The target is a probable nicotinate-nucleotide adenylyltransferase from Chloroflexota.

Target sequence: MKQRLGILGGTFDPPHYAHLILAQHAYEELELDRVLFVPAGVPPHKQVTRTTVEDRVNMINMAIADNERFELSRVEIDRPGPHYTIDTIRILHDQFPQAELFFIMGGDVYRDLPNWERPQELFATAKLAVAVMRRPGFGNPDLRLDMHHDVIPDLEKNAVLLNSPLVEFSSTDIVERLLQGKSVRYMVPDNILQYIAQHGLYKVKNG

Starting nanobody, numbered sequentially along the chain: DVQLQASGGGSVQAGGSLRLSCVASQNIIDRYVMGWYRQVPGSQRERVALIFRETINYAGSVEGRFTISRDNAKNSIYLQMNNLKPEDSAVYYCRALYSQSYWGQGTQVTVSS

Structure prediction before any mutation:
């Protein structure tokens, strides 16, 4: 029983179509059985009303509700911090010992890998690959899977490129548009728009 | 773990109505995203409706005909299905969306023309 599990980490505050597009392309290109959305425990936006962990969980579950291949994992939010990816991977390995794990990331995260906690240990116990969104486009061929060989020797042989469409907006961009009274329709699923409005999320703090 | 029990299926003529019920084993209805899904043999399950507190979402094919609702005191969600059509025939499942999905047993709805 060899499951192939994608792991998509992030704050998801809010979740948005860039997350879903990446997850779907990873699912298809890597022939995954499932993609786990793993919300981080730390709040990312200081200028607006604080979202709860449960708000993020609910928004993720609404965003992925049409795809049974996508599920949420509480592996980080159910534990006290600090949360390092190596520890998350080890816990997921213990939960799914027969699975191949595919950690899905953007190219900017891949470039930052040497600064992670204990990055050399990522491949020590879990059957882990790193799946990196290649950014196709003019004048940006510089992402190389071997770029960290001197620091993380096992990385290149356990890394793959994804041909996901580039979607250049973030949760921060969405929050800024909301603060400006602008629509985020077509940046997030409609049920996320409904959730944000009903629960008064991403409004300027009282004062 | 959460257990979900769906009931209320049956046979009805086109234009008729049915009400499905789903009872949860724990007090989760207002804390989890809850939903109804349906499956025709040979197809993947499709979303019919979702509910979280006042946030409600329907598949386009059932909007205006189906109503999802909840009763927190009874740990239950419901699906009122009006103006049923033969294409609504399916096995209907309730789902709780949390860390892992919890699925109820299916209940058959059959709509004859």
């Amino acid at each position: 029983m060899k499951q192939r599990l994608g792991i998509l980490g992030g704050t998801f505050d809010p979740p948005h179509y860039a997350h879903l597009i990446l997850a779907q392309h990873a699912y298809e290109e890597l022939e995954l059985d499932r993609v786990l959305f793993v919300p981080a425990g730390v709040p990312p936006h200081k200028q607006v009303t604080r979202t709860t962990v449960e708000d993020r969980v609910n928004m993720i579950n609404m965003a992925i509700a049409d795809n049974e291949r996508f599920e949420l994992s509480r592996v980080e939010i159910d534990r006290p911090g600090p949360h390092y990816t190596i520890d998350t991977i080890r816990i997921l390995h213990d939960q799914f010992p027969q699975a191949e794990l595919f950690f899905i990331m953007g190219g900017d995260v891949y470039r930052d890998l040497p600064n992670w906690e204990r990055p050399q240990e990522l491949f020590a116990t879990a059957k882990l690959a790193v799946a990196v969104m290649r950014r196709p486009g003019f004048g940006n061929p510089d992402l190389r899977l071997d770029m960290h060989h001197d620091v993380i020797p096992d990385l290149e042989k356990n890394a793959v490129l994804l041909n996901s469409p580039l979607v250049e907006f973030s949760s921060t961009d969405i929050v800024e548009r909301l603060l400006q009274g602008k629509s985020v329709r077509y940046m997030v699923p409609d049920n996320i728009l409904q959730y944000i409005a009903q629960h008064g999320l991403y409004k300027v703090k009282n004062g | 773990d959460v257990q979900l029990q769906a009931s209320g299926g049956g046979s009805v003529q086109a234009g008729g109505s049915l009400r499905l019920s789903c009872v949860a084993s724990q007090n989760i209805i207002d804390r989890y995203v809850m939903g109804w899904y349906r499956q025709v043999p040979g197809s993947q399950r499709e979303r019919v409706a979702l509910i979280f507190r006042e946030t409600i979402n329907y598949a386009g094919s059932v909007e205006g005909r189906f109503t999802i609702s909840r009763d927190n005191a009874k740990n239950s969600i419901y699906l009122q299905m009006n103006n049923l059509k033969p294409e609504d025939s399916a096995v209907y499942y309730c789902r709780a969306l949390y860390s892992q999905s919890y699925w109820g047993q299916g209940t058959q709805v059959t709509v004859s023309s």

All structures and binding effects described here are computed, and none is measured.

The first step is Gln100Lys in the nanobody's CDR3, and predicted binding is weaker. Glutamine only grazes the target's Glu71 and Leu72, and lysine does the same. A positive charge near a glutamate might seem attractive, but no salt bridge forms. The contacts do not explain the loss, and the starting design remains the parent sequence.

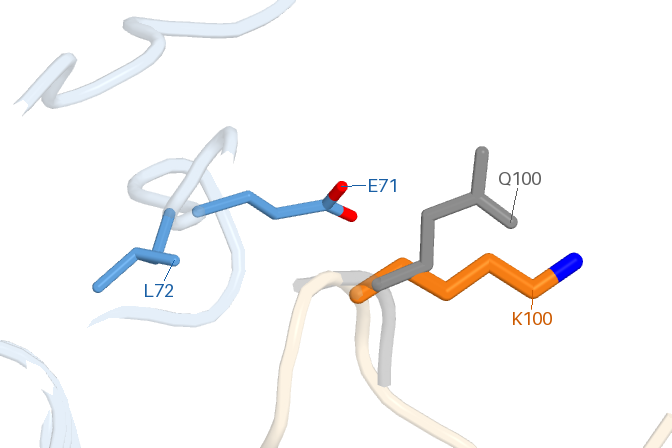
Gln100Lys beside the target's Glu71 and Leu72, with the old side chain in gray, the new one in orange and target residues in blue. Each close-up shows one of several predicted models, with close polar atoms joined by dashes; the text counts only contacts that most of the models share.

Next come Ile29Leu in CDR1 and Thr55Val in CDR2, a pair that is predicted to be harmful. Neither residue at 29 stays in contact with the target. Thr55 rests on the target's Met62 and hydrogen-bonds to Gln198 through both backbone and side chain. Valine loses those bonds and lies against Met62, Gln194 and Tyr195.

Elsewhere, the binder's Tyr98 gains a hydrogen bond to the target's Glu54 and a contact with Val57, while the binder's Val33 and Phe52 lose touch with Asn58 and His199, respectively. The cost cannot be assigned to either swap, and both are dropped.

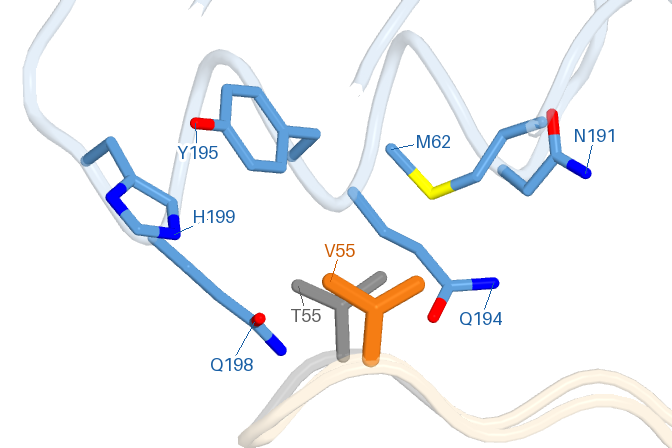
Thr55Val among the target's Met62, Gln194, Tyr195 and Gln198.

Pairing Thr55Val with Tyr98His in CDR3 is predicted to be harmless, with no real gain. Val55 again exchanges hydrogen bonds for packing, now against the target's Met62, Gln194, Tyr195 and Gln198. His98 keeps the backbone hydrogen bond to the target's Asn61 but lacks tyrosine's hydrogen bond and packing with Arg74. The swaps may offset each other, or each may matter little. The parent sequence is unchanged.

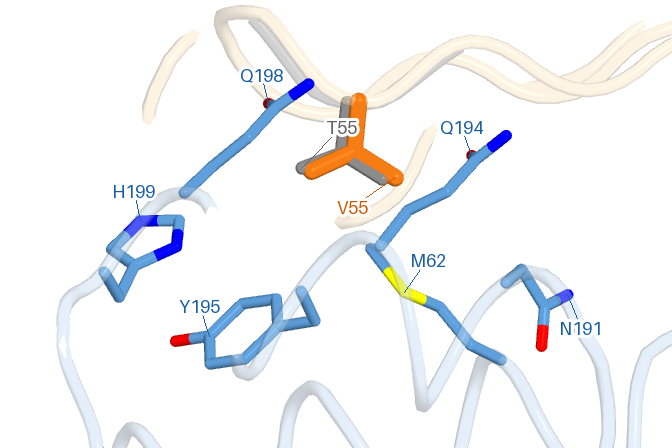
Thr55Val shown with the target's Met62, Gln194, Tyr195 and Gln198.

With Phe52Leu in CDR2, predicted binding is stronger. The phenylalanine ring touches the target's Asn58, Met62, Tyr195 and His199, whereas leucine reaches only the first two. The binder's Asn57 gains a hydrogen bond to Gln194, and its Val33 loses contact with Asn58. A smaller hydrophobic side chain may let the loop settle more comfortably against the target's helices while still covering the methionine. Leu52 joins the parent sequence.

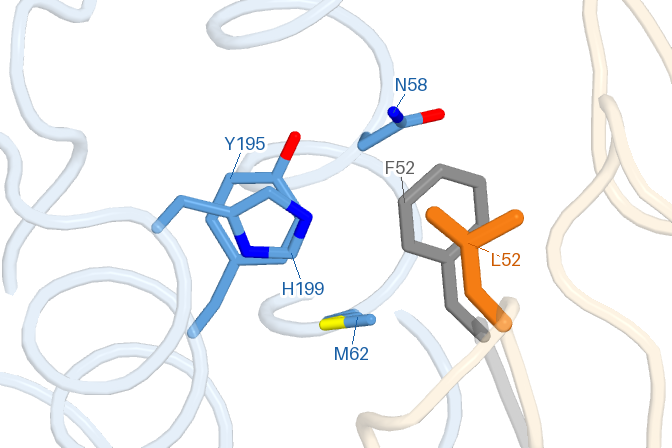
Phe52Leu with the target's Asn58, Met62, Tyr195 and His199.

Gln100Lys, repeated on this new parent sequence, is inferior by the score. Glutamine brushes the target's Glu71 and Leu72, while lysine brushes only Leu72. Once more the added charge finds no partner, and such faint contacts say little about the cause. Gln100 stays.

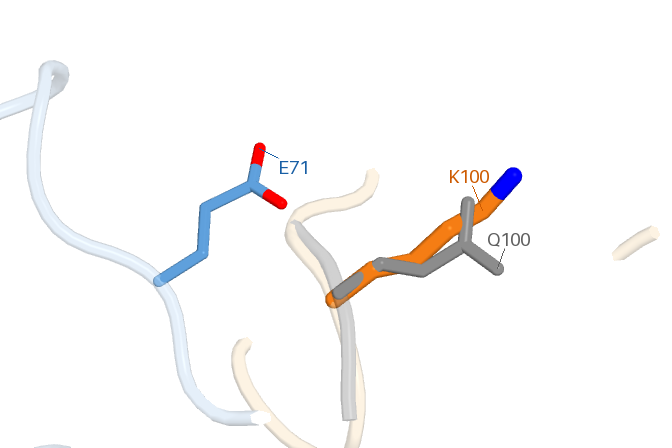
Gln100Lys near the target's Glu71.

The following step combines Tyr98Phe and Gln100Ala, and predicted binding comes out weaker. Phe98 retains the backbone bond to the target's Asn61 and still leans on Arg74, but without a hydroxyl it loses the hydrogen bond to that arginine. Ala100 is as peripheral to Glu71 and Leu72 as glutamine is. The missing bond is a plausible cost, although the alanine could also be responsible. Neither swap is kept.

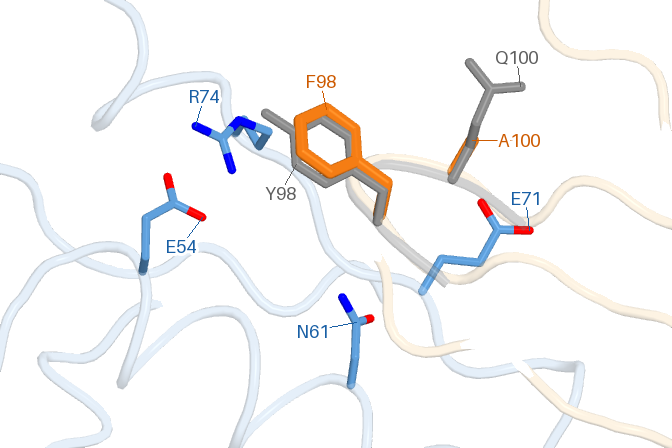
Tyr98Phe and Gln100Ala with the target's Glu54, Asn61, Glu71 and Arg74.

Leu50His in CDR2 is predicted to be very harmful. Leucine sits against the target's Ala65, a small nonpolar helix residue. With histidine the complex can no longer be modelled reliably, so there are no new contacts to interpret. A rigid, polar ring probably makes a poor cover for the alanine's methyl group. The parent sequence keeps Leu50.

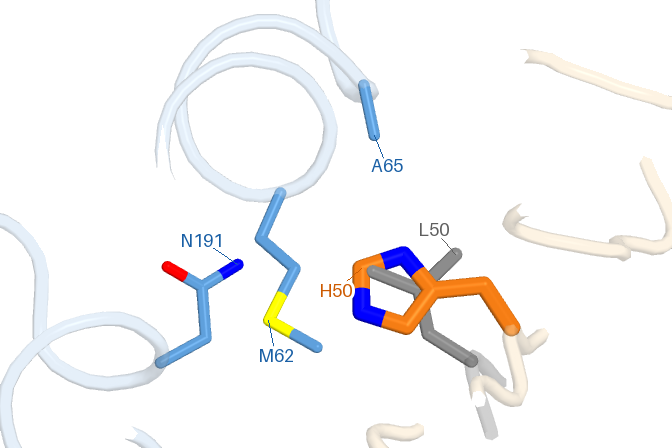
Leu50His with the target's Met62, Ala65 and Asn191.

For Ser99Thr in CDR3, predicted binding is much weaker. Serine and threonine both lie against the target's Arg74, and the one contact lost is in another loop, between the binder's Asn57 and the target's Gln194. The extra methyl group may be awkward so close to the target's strand, but the contacts do not account for a drop this large. The swap is discarded.

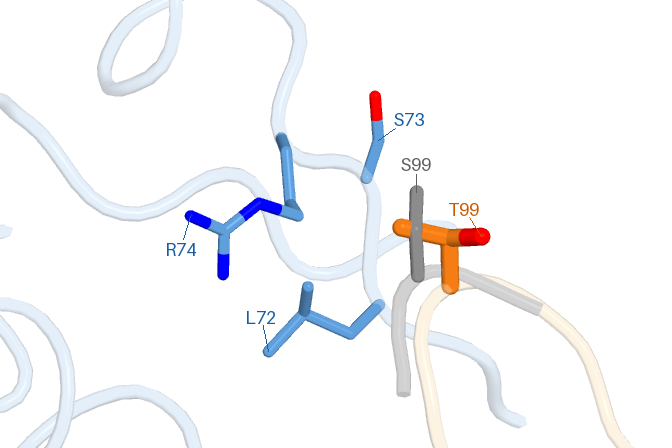
Ser99Thr beside the target's Leu72, Ser73 and Arg74.

Arg95Phe, at the base of CDR3, is far inferior by the score. Arginine donates a hydrogen bond to the backbone of the target's Ala65, near the acidic Asp66 and Glu68. The phenylalanine variant yields no trustworthy binding mode. Its ring has neither a donor nor a charge, which suggests that this site needs a long, polar side chain. Arg95 is retained.

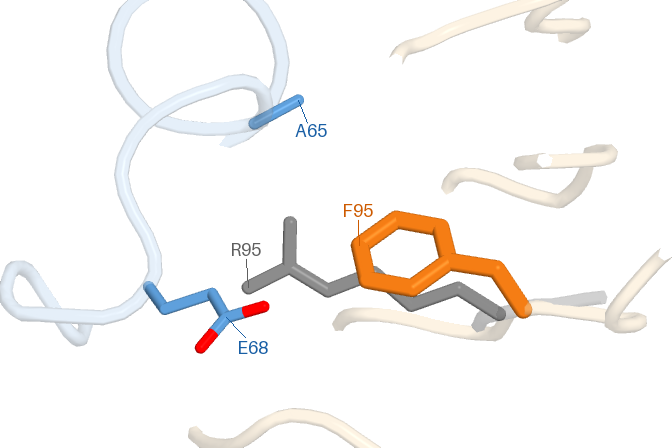
Arg95Phe with the target's Ala65 and Glu68.

The swap Glu54Pro in the binder's CDR2 is predicted to be harmful. Glutamate only skims the target's Gln198, whereas proline presses against both Gln198 and His199, so closer contact brings no benefit. Proline restricts the backbone and removes its amide hydrogen, either of which could disturb the loop. The parent sequence keeps its glutamate.

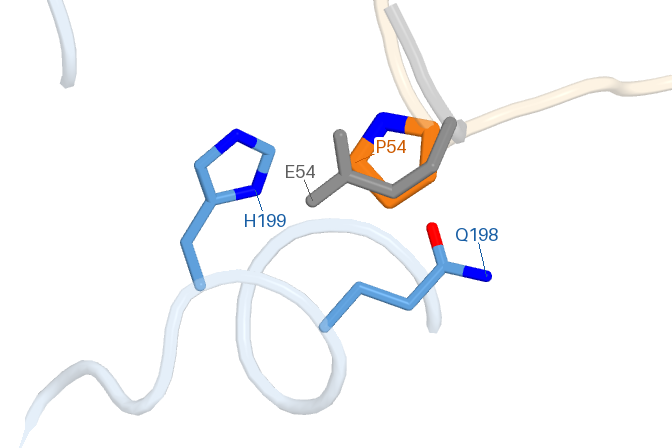
Glu54Pro next to the target's Gln198 and His199.

Predicted binding is far weaker with Leu97Thr in CDR3. Leucine covers the target's Asn61 and Ala65, and its backbone hydrogen-bonds to Asn61. With threonine, the placement of the nanobody becomes too uncertain to read. The shorter, more polar side chain probably cannot fill the same space against the helix, which echoes the result at Leu50, the binder's other leucine on Ala65. Leu97 stays.

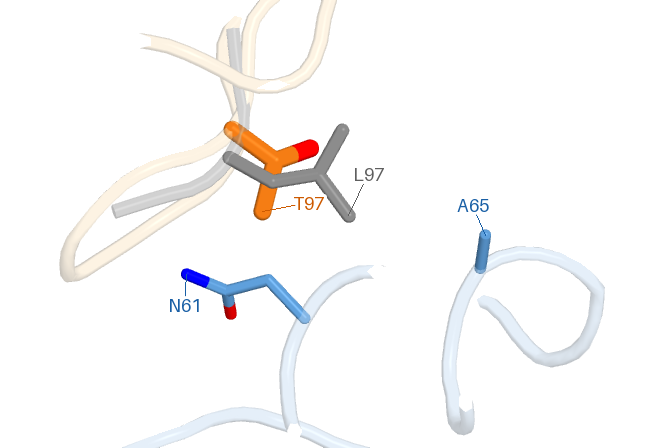
Leu97Thr with the target's Asn61 and Ala65.

Thr55Val together with Asn57Asp, both in CDR2, is superior by the score. In the parent sequence, Thr55 touches the target's Met62 and Tyr195 and hydrogen-bonds to Gln198. Valine keeps both packing contacts, adds Gln194 and bonds to Gln198 through its backbone. At 57, aspartate gives up asparagine's hydrogen bond to the target's Gln194 and forms one with Asn191, against which both side chains rest.

Valine plausibly suits the nonpolar surface of the methionine and tyrosine, and a carboxylate is a good acceptor for an asparagine amide. Neither swap is tested alone, so the credit belongs to the pair, and both enter the parent sequence.

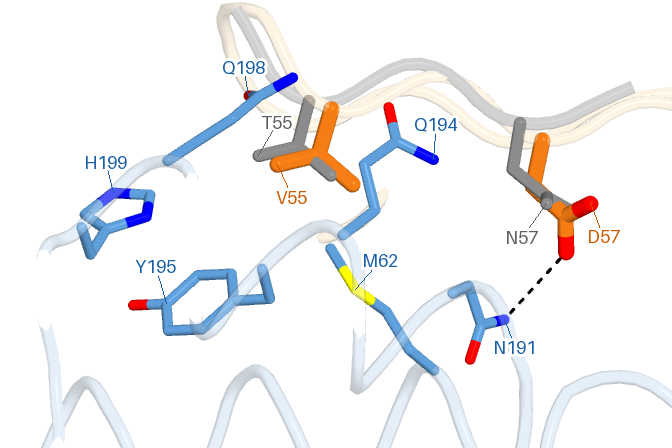
Thr55Val and Asn57Asp with the target's Met62, Asn191, Gln194, Tyr195 and Gln198.

Ser99Thr returns on the updated parent sequence and is predicted to be harmful. Here serine hydrogen-bonds to the backbone of the target's Leu72 as well as touching Arg74, and threonine keeps only the Arg74 contact. Both residues carry a hydroxyl, so the two losses with threonine suggest that its branched shape is the difficulty. Ser99 remains.

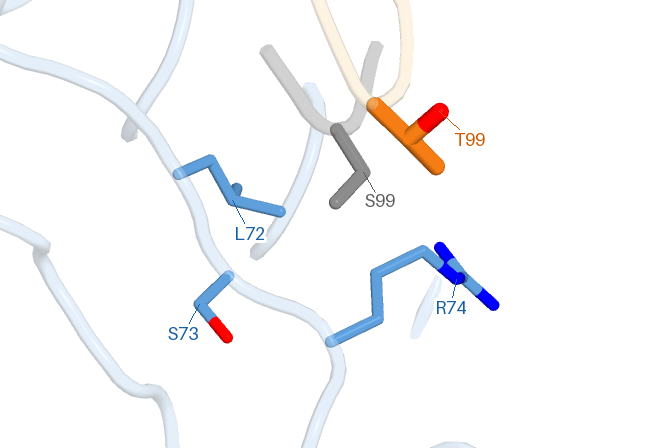
Ser99Thr shown against the target's Leu72, Ser73 and Arg74.

Val55Tyr is inferior by the score. The larger side chain still meets the target's Met62 and Gln194 and now reaches Asn191, but the Tyr195 contact and the backbone bond to Gln198 disappear. The binder's Asp57 also loses both its hydrogen bond and its packing with Asn191, as though the ring has crowded it out. New hydrogen bonds from the binder's Ser99 to the Arg74 backbone, and from its Ser101 backbone to Glu71, evidently do not compensate. Val55 is kept.

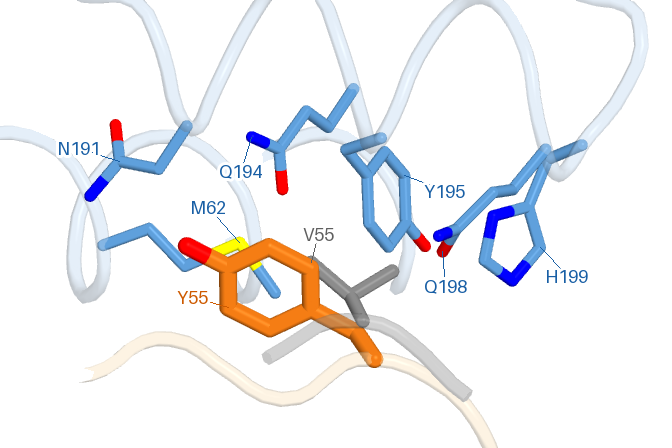
Val55Tyr among the target's Met62, Asn191, Gln194, Tyr195 and Gln198.

Arg53His in CDR2 makes predicted binding stronger. Arginine has only marginal contact with the target's Asn58, Tyr195 and His199, while histidine forms a hydrogen bond with His199. A compact ring that can donate or accept a hydrogen bond seems to fit this edge of the site better than a long, flexible cation. His53 is carried into the parent sequence.

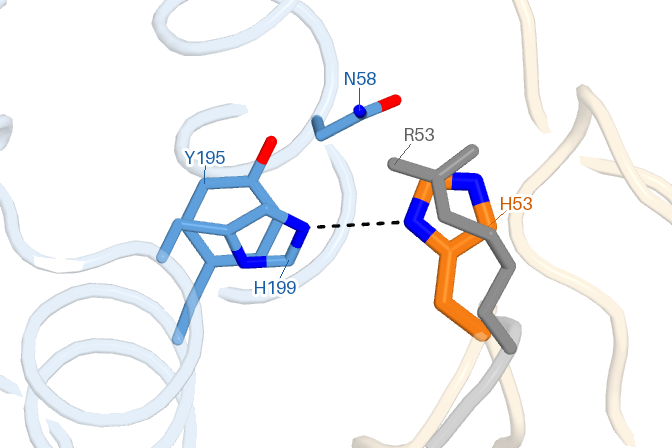
Arg53His with the target's Asn58, Tyr195 and His199.

The CDR3 pair Arg95Trp and Tyr98Ser is predicted to be severely harmful. In the parent sequence, Arg95 bonds to the backbone of the target's Ala65, and Tyr98 engages Asn61 and Arg74. The double variant has no dependable docked structure. The result resembles the earlier aromatic swap at 95, but the loss of the tyrosine ring may contribute too. Both swaps are set aside.

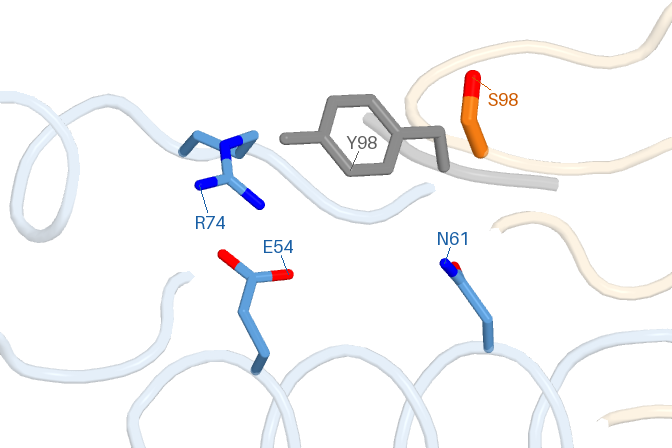
Tyr98Ser with the target's Glu54, Asn61 and Arg74.

With Tyr98Arg, predicted binding is weaker. The backbone bond to the target's Asn61 survives, but tyrosine's hydrogen bond and packing with Arg74 give way to two positive charges close together, which probably repel. The binder's Val55 picks up a contact with Asn191, and its Leu52 loses the one with Met62. The parent sequence keeps Tyr98.

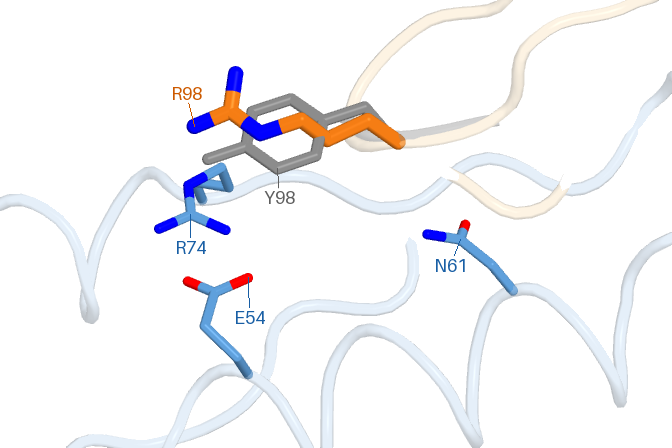
Tyr98Arg near the target's Glu54, Asn61 and Arg74.

The best design overall carries Phe52Leu, Arg53His, Thr55Val and Asn57Asp, all in CDR2. Its interface is modelled with confidence, and its predicted binding is much stronger than that of the starting nanobody.

Final sequence: DVQLQASGGGSVQAGGSLRLSCVASQNIIDRYVMGWYRQVPGSQRERVALILHEVIDYAGSVEGRFTISRDNAKNSIYLQMNNLKPEDSAVYYCRALYSQSYWGQGTQVTVSS

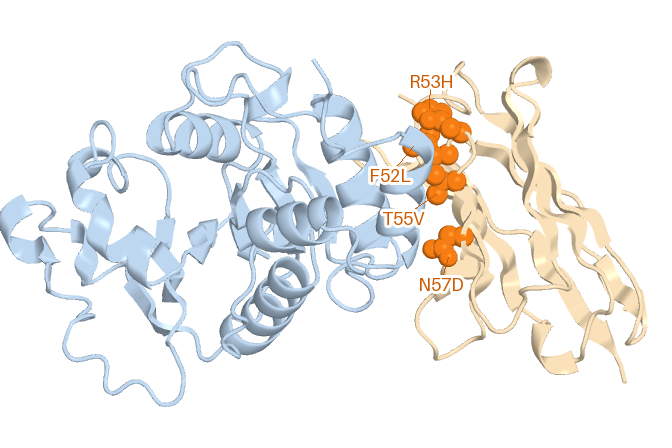
The whole final complex, with the target in pale blue, the binder in pale orange and the side chains that differ from the start as orange spheres.

The predictions favor a binder that holds the target's Ala65 between nonpolar side chains, Leu50 and Leu97, while Arg95 and Tyr37 hydrogen-bond to its backbone. Polar replacements for those leucines, or an aromatic residue at 95, are best avoided. Nearby, the framework's Arg47 and Arg45 form salt bridges with the target's Asp66 and Glu68, and Trp103 lies against Glu68, though no step tests these positions.

Around the target's Met62 and the helix bearing Asn191 to His199, the models prefer modestly sized side chains. The binder's Val33, Leu52 and Val55 cover the methionine, His53 bonds to His199, and Asp57 bonds to Asn191, with the valine at 55 and the aspartate supported only as a pair. The backbone of binder residues 54 to 56 bonds to Gln198 and Gln194. Phenylalanine at 52, proline at 54 and tyrosine at 55 are all disfavored.

Beside the target's Arg74, the predictions favor a neutral, hydrogen-bonding ring such as Tyr98 over a positive charge, and a small, unbranched Ser99 that can reach the Leu72 backbone. Position 100 hardly meets the target, yet glutamine is preferred there to lysine.